The target was an HTH luxR-type domain-containing protein from Actinomycetes.

Target sequence: MSEQTRILDGAELLRAHLVAPDERTAAGLVAVLARAGVPVVPLDGAPEAPVVAAGRTVEEAVQACPEPVREGKYGLLVVADTVAPAAVRRAVRAGIRTMLPRAGVTPARLATALQSALYGDGWMPYSVLVRLLGTAPPAGGGQPPIGGLTARQSLVLRMIADGHGNAAIARDLSCSEHTVKNVIYDLMARLQVNNRAHAVAQGIRTGLI

Starting minibinder: MDELIEVLEIALRFAGGLPLPEHKRLIKLAKAKVAAVEGPTPAQQARADELIERMVEQYHAQRRDILGDDDPEDV

Predicted starting complex, target first:
Amino acid sequence: MSEQTRILDGAELLRAHLVAPDERTAAGLVAVLARAGVPVVPLDGAPEAPVVAAGRTVEEAVQACPEPVREGKYGLLVVADTVAPAAVRRAVRAGIRTMLPRAGVTPARLATALQSALYGDGWMPYSVLVRLLGTAPPAGGGQPPIGGLTARQSLVLRMIADGHGNAAIARDLSCSEHTVKNVIYDLMARLQVNNRAHAVAQGIRTGLI
Amino acid sequence: MDELIEVLEIALRFAGGLPLPEHKRLIKLAKAKVAAVEGPTPAQQARADELIERMVEQYHAQRRDILGDDDPEDV
């Protein structure tokens, strides 16, 4: 199957409507949309195109939209300066499925979010989802680690730094090597690194080990 | 607990659009939040466990799509 067939799918045909609270916000979003290959068109000229609605809050963005948009007749992406957890929950209950903090806007994220809005899927960035989970804080069992790693993760990272393999780590932790692999994947994700050597270097740089 | 279940339902709907490391981190955070709840009813616990299981299944499907196969991974 050729790459050209996949290149012609969907994203090159995207257009969007824009509802924005002021000219500066509109111009900024038009520019990012243009970089994503998404021209902005009038609402009545392309009824299948999704709407980008911008505002300070999710509610403000939605309330600025014409009634057909609020009634769900268009795919809708909300771009808000503040995306508070309670506002996200209310928006999801109201059928809004695609939200993005303005600070997180990039051409790639806009394109992904617009395709999701067009097809009725949902899309939210990790930062929004983490904040949602944070509104139900742990009752005490899973405390956030000081400095970014749990005690178990710090121990594993220290053993890696000492040159131990997964088998030795598994023996020390009384667990399987599969479990050690998962702890290592978690700590690498937390440190935003791609391999063991980078994890050790980052841990030393940030004082975690 | 009922608020956490609502948040898990939202997370399940949206986590599939995340890069693999963020998807995995979100599941681990969700597990920690569920484990920290005091005194859930059996029905609440079962629902939360089901949602987490579905998030894990979603993660494995995404991992398979992106990476091809099949390093077994415990999430």
């Amino acid at each position: 199957m050729s790459e050209q067939t996949r290149i012609l799918d969907g994203a090159e045909l995207l257009r969007a409507h824009l509802v924005a609270p002021d000219e500066r916000t509109a111009a900024g979003l038009v520019a990012v949309l243009a970089r994503a290959g998404v021209p902005v068109v009038p609402l009545d000229g392309a009824p299948e195109a999704p709407v980008v609605a911008a505002g300070r809050t999710v509610e403000e963005a939605v309330q600025a939209c014409p009634e057909p948009v609020r009634e769900g007749k268009y795919g809708l992406l909300v771009v808000a300066d503040t995306v508070a957890p309670a506002a996200v929950r209310r928006a999801v209950r109201a059928g809004i499925r695609t939200m993005l903090p303005r600070a997180g806007v990039t051409p790639a994220r806009l394109a992904t979010a617009l395709q999701s809005a067009l097809y009725g899927d949902g899309w939210m960035p990790y930062s929004v989802l983490v904040r949602l989970l944070g509104t139900a804080p742990p009752a005490g069992g899973g405390q956030p680690p000081i400095g970014g790693l749990t005690a178990r993760q710090s121990l594993v990272l220290r053993m890696i730094a000492d040159g131990h393999g997964n088998a030795a780590i598994a023996r020390d932790l009384s667990c399987s090597e599969h479990t050690v692999k998962n702890v290592i994947y978690d700590l690498m994700a937390r440190l935003q690194v791609n391999n063991r050597a980078h994890a050790v270097a980052q841990g030393i740089r940030t004082g975690l080990i | 607990m009922d608020e956490l279940i609502e948040v898990l339902e939202i997370a399940l709907r949206f986590a599939g659009g995340l890069p693999l490391p963020e998807h995995k981190r979100l599941i681990k955070l969700a597990k920690a939040k569920v484990a920290a709840v005091e005194g859930p009813t059996p029905a609440q616990q079962a629902r939360a466990d089901e949602l987490i299981e579905r998030m894990v299944e979603q993660y494995h499907a995404q991992r398979r799509d992106i990476l091809g196969d099949d390093d077994p991974e415990d999430v």

Every structure and binding effect here was computed rather than measured, and could be mistaken.

## G17→M/V75→T

When introduced into this binder, G17→M/V75→T was predicted to have essentially no effect on binding. At the end of the binder's first helix, G17 had only grazed target W123. Methionine rested against it and the binder shifted, without apparent benefit. Position 75, in the tail, made no lasting contact either way. The starting sequence remained the working design.

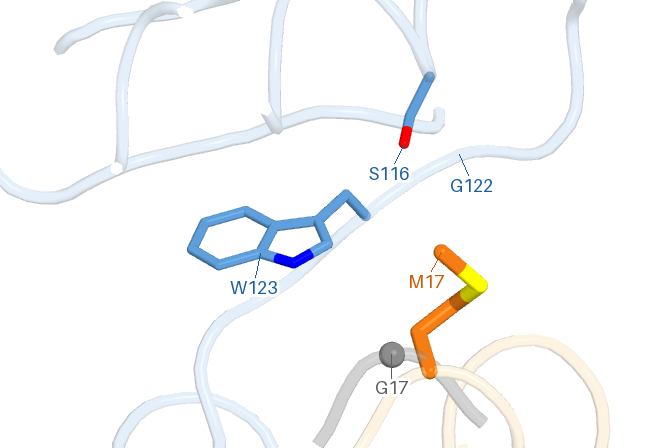
G17→M near target S116, G122 and W123, with the old side chain gray, the new one orange and target residues blue. In every panel, a dashed line is a polar contact in that particular model; the discussion ignores those that don't recur across predictions.

## A15→Y/L29→F

A15→Y/L29→F was predicted to weaken binding sharply. Binder A15 had brushed target L129, while L29, in the second helix, had lain against target V130 and L133. The variant could not be placed reliably. Either aromatic ring might have crowded this hydrophobic surface.

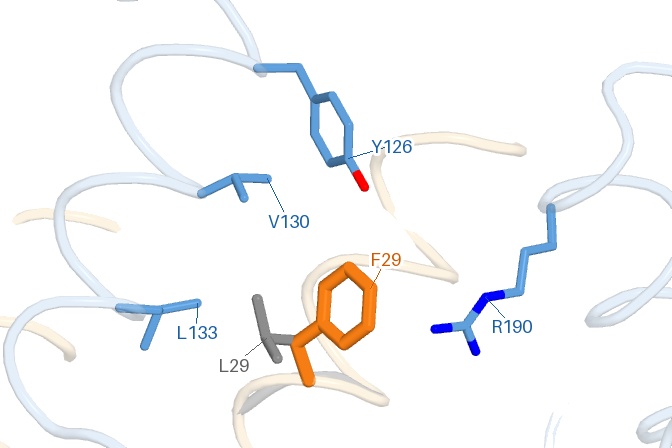
L29→F, overlaid on the earlier pose, with target Y126, V130 and L133.

## R13→F/F14→W

Honestly, the R13→F/F14→W mutant looked like a big step backward in the model. Binder R13 had sat near the like-charged target R97, and F14 had nestled among target R97, G122, W123, M124 and L129. No dependable complex emerged. Tryptophan may have outgrown that site, though the other edit could also have been responsible.

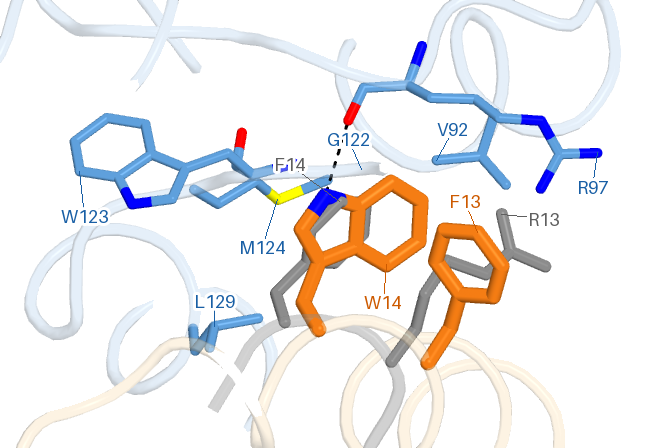
R13→F/F14→W with target V92, R97, W123, M124 and L129.

## E6→L/L29→G

In this binder, E6→L/L29→G severely impaired predicted binding. Binder E6 had leaned on target R89 and formed a salt bridge with R93, which leucine cannot do. Glycine removed the side chain that had covered target V130 and L133, and it also tends to loosen helices. Either loss might explain why the model found no convincing arrangement.

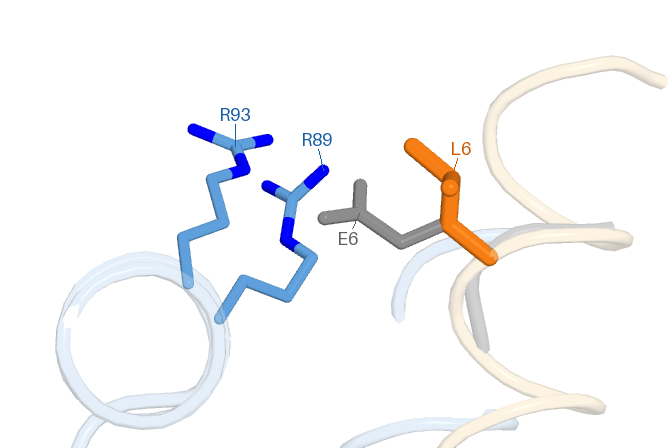
E6→L, overlaid on the earlier pose, with target R89 and R93.

## F14→L

F14→L weakened predicted binding. Leucine still reached target G122, M124 and L129, but lost R97 and W123. The binder moved, and its L26 came away from target V130. Hydrophobicity alone was apparently insufficient, and the broad phenyl ring seemed to span this site better.

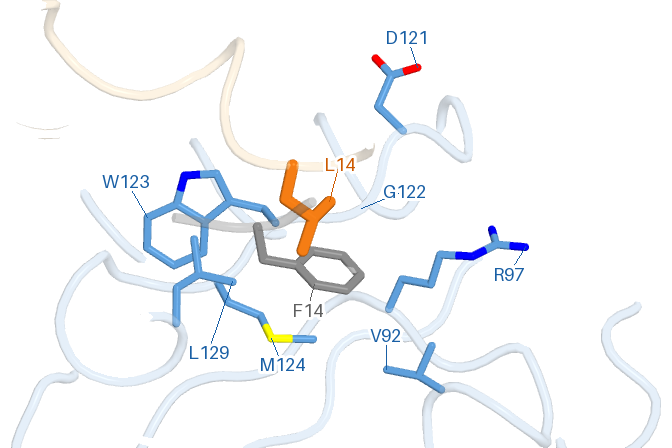
F14→L with target R97, G122, W123, M124 and L129.

## V7→I/R13→Q

Honestly, the V7→I/R13→Q mutant looked like an improvement in the prediction. In the first helix, isoleucine kept valine's contacts with target L132 and L133 and also reached R89. Neutral glutamine settled against target R97, where arginine had brought a like charge. As the binder resettled, its E3 replaced E6 in lying against target R89, and its L4 left target A136. Better filling, reduced repulsion or both could have helped. This became the working design.

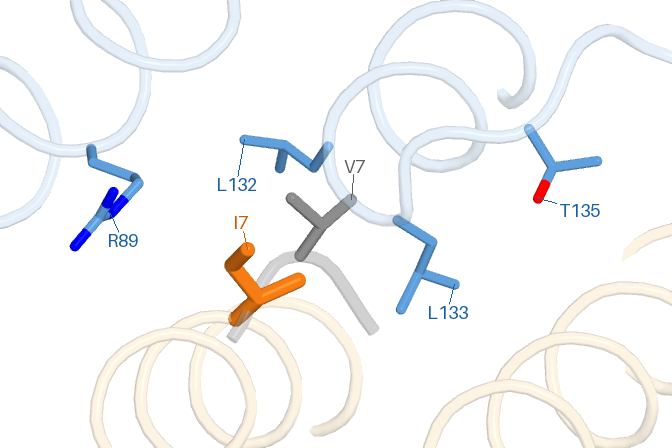
V7→I with target R89, L132 and L133.

## E6→K/L26→I

Once introduced, E6→K/L26→I was predicted to impair binding badly. Binder E6 had formed salt bridges with target R89 and R93, both of which would be expected to repel lysine. Binder L26 had touched target Y126, L129, V130 and L133, a fit that β-branched isoleucine might have disturbed. With no trustworthy pose, the two effects could not be separated.

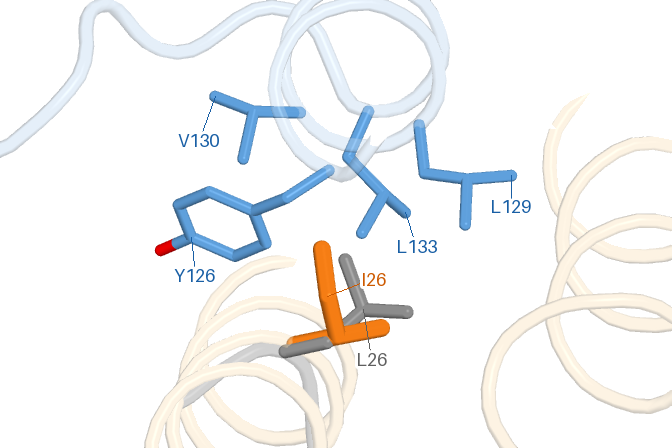
L26→I, overlaid on the earlier pose, with target Y126, L129, V130 and L133.

## Q62→K

Q62→K left predicted binding about the same. Neither glutamine nor lysine at this position in the binder's third helix held a steady contact with the target, so the added charge had no obvious partner. The edit was not kept.

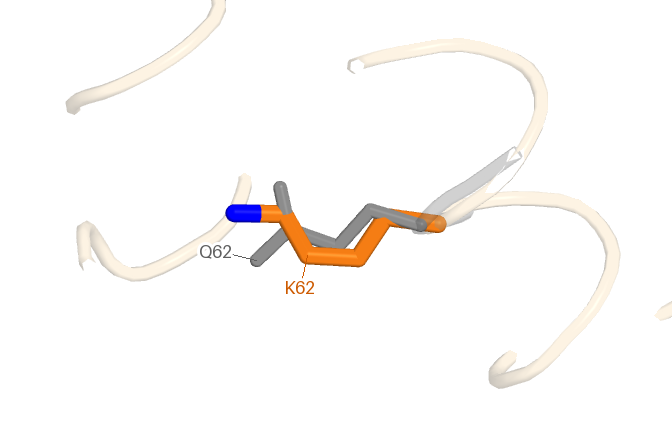
Q62→K, with the old binder overlaid on the new pose and no target residue close enough to draw.

## E22→V

Honestly, the E22→V mutant looked like a major setback in the model. Valine, in the second helix, still touched target Y126 as glutamate had, but the binder shifted and its L26 lost target V130. A short, branched side chain may have suited this helix poorly, although the contacts hardly explained so large a drop.

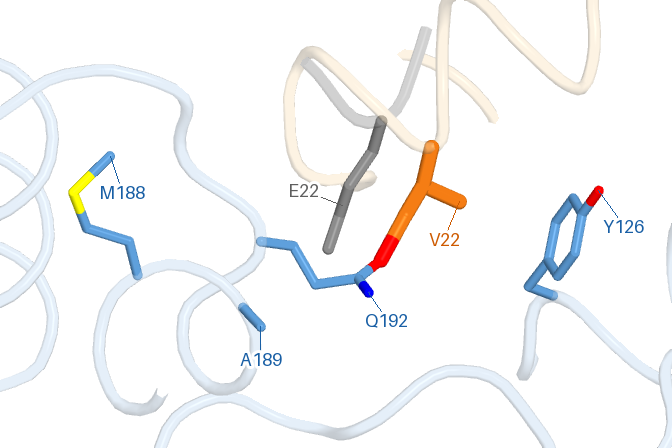
E22→V with target Y126, M188, A189 and Q192.

## I10→L/K33→R

When introduced into the working design, I10→L/K33→R greatly impaired predicted binding. Leucine retained isoleucine's contacts with target R89 and V92. Arginine kept lysine's hydrogen bond to the target L133 backbone, added one to the A136 backbone, and lay against those residues instead of G134. The binder also moved. Nothing in these contacts clearly accounted for the loss.

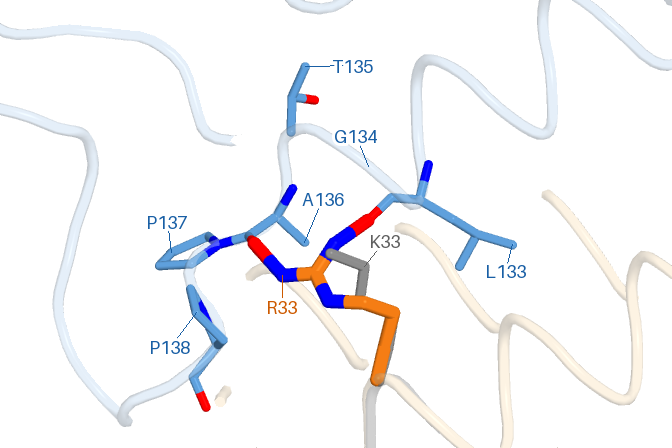
K33→R, with the old binder overlaid on the new pose, near target L133, G134 and A136.

## I10→A

I10→A was predicted to weaken binding drastically. Alanine removed most of the side chain that had rested on target R89 and V92, and the model could no longer seat the binder with confidence. This first-helix position probably needed hydrophobic bulk, and the preceding variant hinted that shape mattered too.

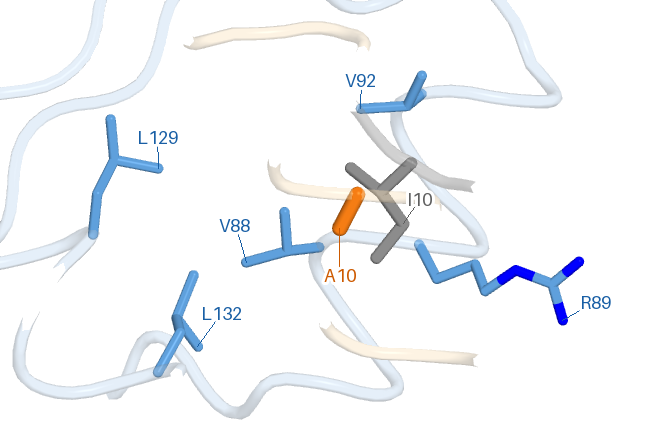
I10→A with target R89, V92, L129 and L132.

## R25→I/K33→T

Honestly, the R25→I/K33→T mutant looked like a step backward in the prediction. Binder R25 had lain along target Y126, which isoleucine scarcely reached. Threonine lost lysine's hydrogen bond to the target L133 backbone and only skimmed L133 and A136. Binder E6 regained its packing against target R89 as the pose changed, but the shorter second-helix side chains seemed to give up more.

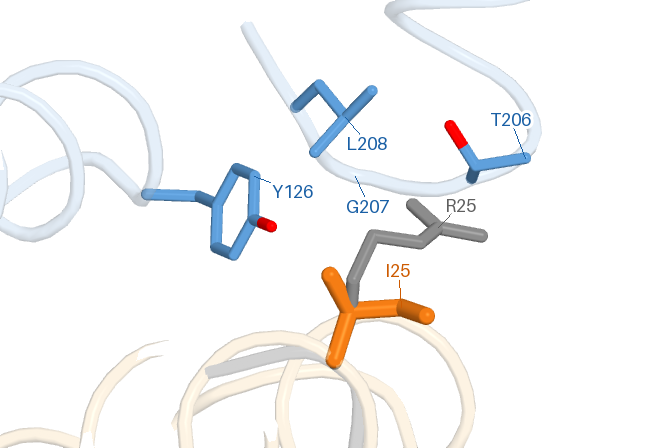
R25→I, with the old binder overlaid on the new pose, near target Y126.

## G16→N/Q62→K

In this binder, G16→N/Q62→K improved predicted binding. Neither position held a steady target contact before or after. The binder repositioned, its L4 regaining target A136 and its Q13 leaving R97. Since Q62→K alone had been neutral, G16→N or the combination probably mattered, perhaps by restraining a flexible backbone. The contacts offered no direct explanation. Both edits entered the working design.

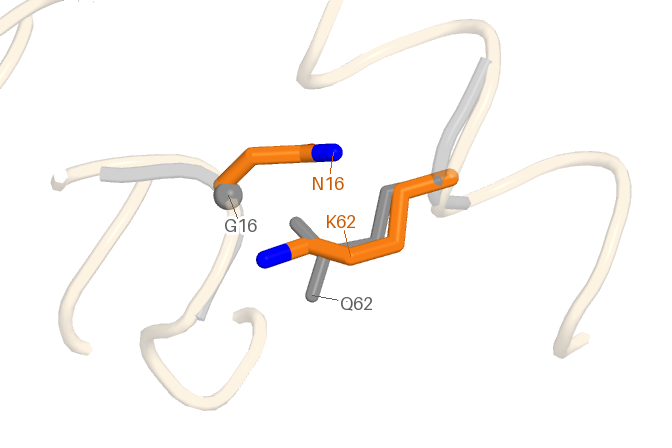
G16→N/Q62→K, with the old binder overlaid on the new pose and no target residue close enough to draw.

## K33→L/A36→I

K33→L/A36→I markedly weakened predicted binding. Leucine touched target L133 as lysine had. Binder A36 had grazed the target's P138 to G140 stretch, whereas isoleucine met A197, and binder A30 lost target L133. The added hydrophobic surface may have drawn the end of the second helix into a poorer position.

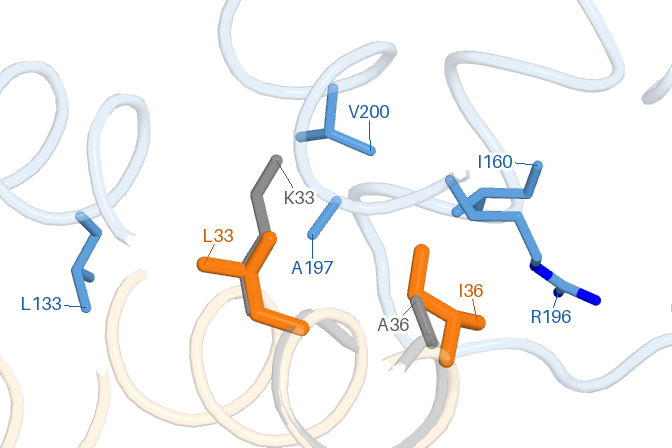
K33→L/A36→I, with the old binder overlaid on the new pose, near target L133, R196 and A197.

## A11→L

Honestly, the A11→L mutant looked like a step forward in the model. Alanine had made no steady contact, but leucine reached from the first helix to target L129 and L133, plausibly filling a hydrophobic gap. In the adjusted pose, binder N16 and G17 gained backbone hydrogen bonds to target N194 and W123, respectively, and binder P19 met target A189. Binder L4, L26 and L29 lost target A136, L133 and V130, respectively. The edit joined the working design.

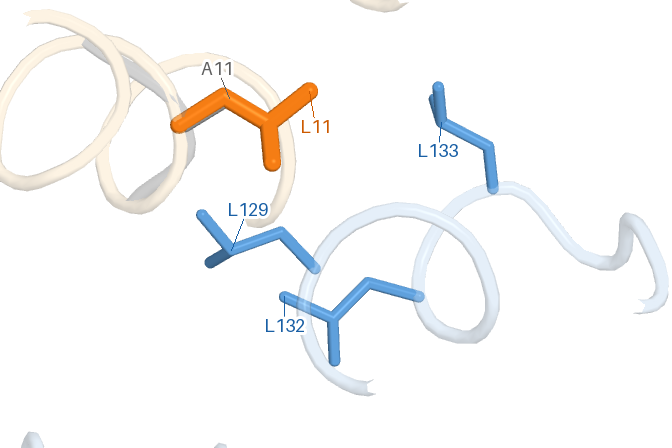
A11→L, with the old binder overlaid on the new pose, near target L129, L132 and L133.

## N16→T/G68→N

When introduced, N16→T/G68→N had no appreciable effect on predicted binding. Threonine only brushed target N194, losing the backbone hydrogen bond, which was therefore perhaps dispensable. In the binder's tail, G68 had skimmed target N166, and asparagine added only glancing contact with K181 and R196. Neither edit was kept.

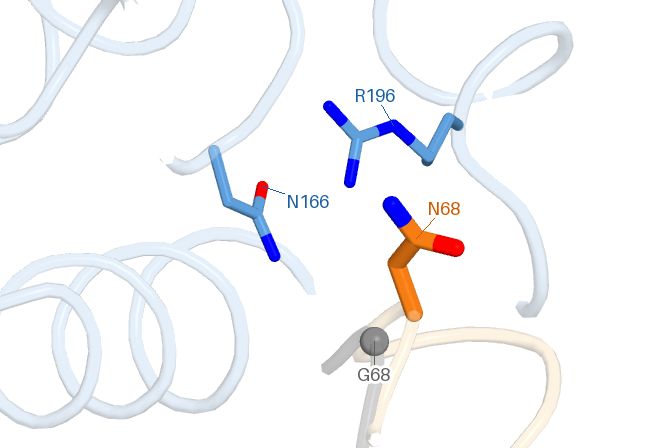
G68→N with target N166 and R196.

## K33→R

K33→R left predicted binding essentially unchanged and was not adopted. Both long, basic side chains lay against target L133 and hydrogen-bonded to its backbone, and binder L29 regained target V130. This tolerance suggested that I10→L had caused the earlier loss, although the working design had changed since then.

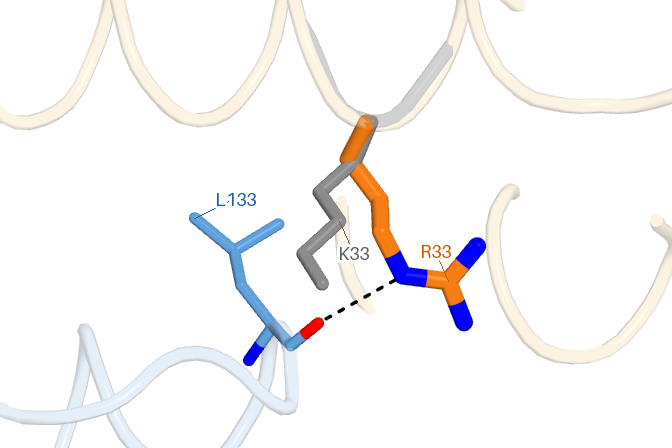
K33→R, with the old binder overlaid on the new pose, beside target L133.

## E22→H/D65→Y

Honestly, the E22→H/D65→Y mutant looked like a wash in the prediction. Histidine preserved glutamate's contact with target Y126, so the earlier trouble with valine probably reflected shape or polarity more than lost charge. In the third helix, tyrosine gave up aspartate's faint contacts with target N195 and R196. Binder G17 also lost its backbone hydrogen bond to target W123. The working design stayed as it was.

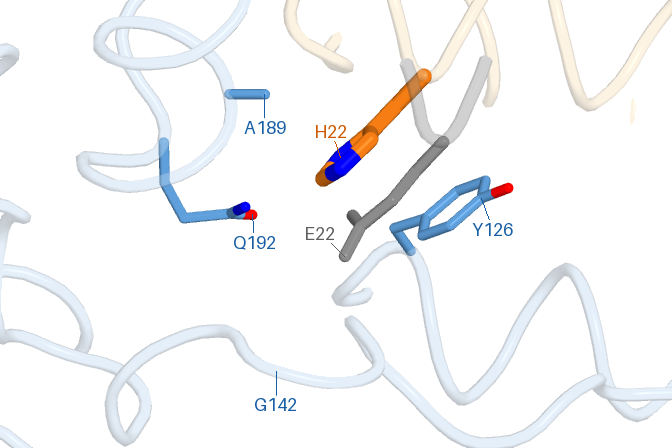
E22→H with target Y126, A189 and Q192.

## What the predictions favored

The best design carried V7→I/A11→L/R13→Q/G16→N/Q62→K. It had a confidently modelled interface and was predicted to bind far better than the starting binder.

Final sequence: MDELIEILEILLQFANGLPLPEHKRLIKLAKAKVAAVEGPTPAQQARADELIERMVEQYHAKRRDILGDDDPEDV

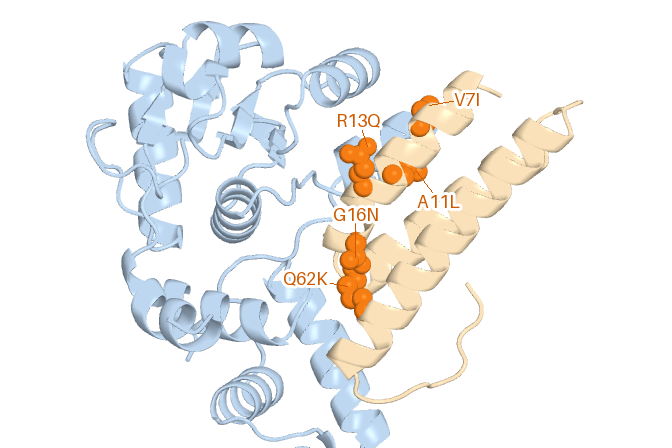
The final complex, with the target pale blue, the binder pale orange and side chains that differ from the start as orange spheres.

The predictions favored well-fitted hydrophobic side chains over the target's V92, L129, V130, L132 and L133, supplied by binder I7, I10, L11, F14 and L26. Single edits gave the clearest support to leucine at 11, phenylalanine at 14 and more bulk than alanine at 10.

Around that core, they favored acidic binder residues at 3 and 6 facing target R89 and R93, and neutral glutamine at 13 beside target R97. Target Y126 suited glutamate or histidine at binder position 22 and a long arginine at 25, while lysine or arginine at 33 could reach the target L133 backbone. Binder P19 to P21 also met the target around Y185 and A189, and I66, L67, D69 and D71 engaged the region around target K181 and N194, though none of these residues was edited.

The clearest things to avoid were shrinking binder I10 or F14 and putting valine at 22. Paired edits also cautioned, less certainly, against removing the acid at 6, reshaping I10 or L26, replacing L29, shortening R25 or K33, and adding bulk at 13 to 15 or at 36.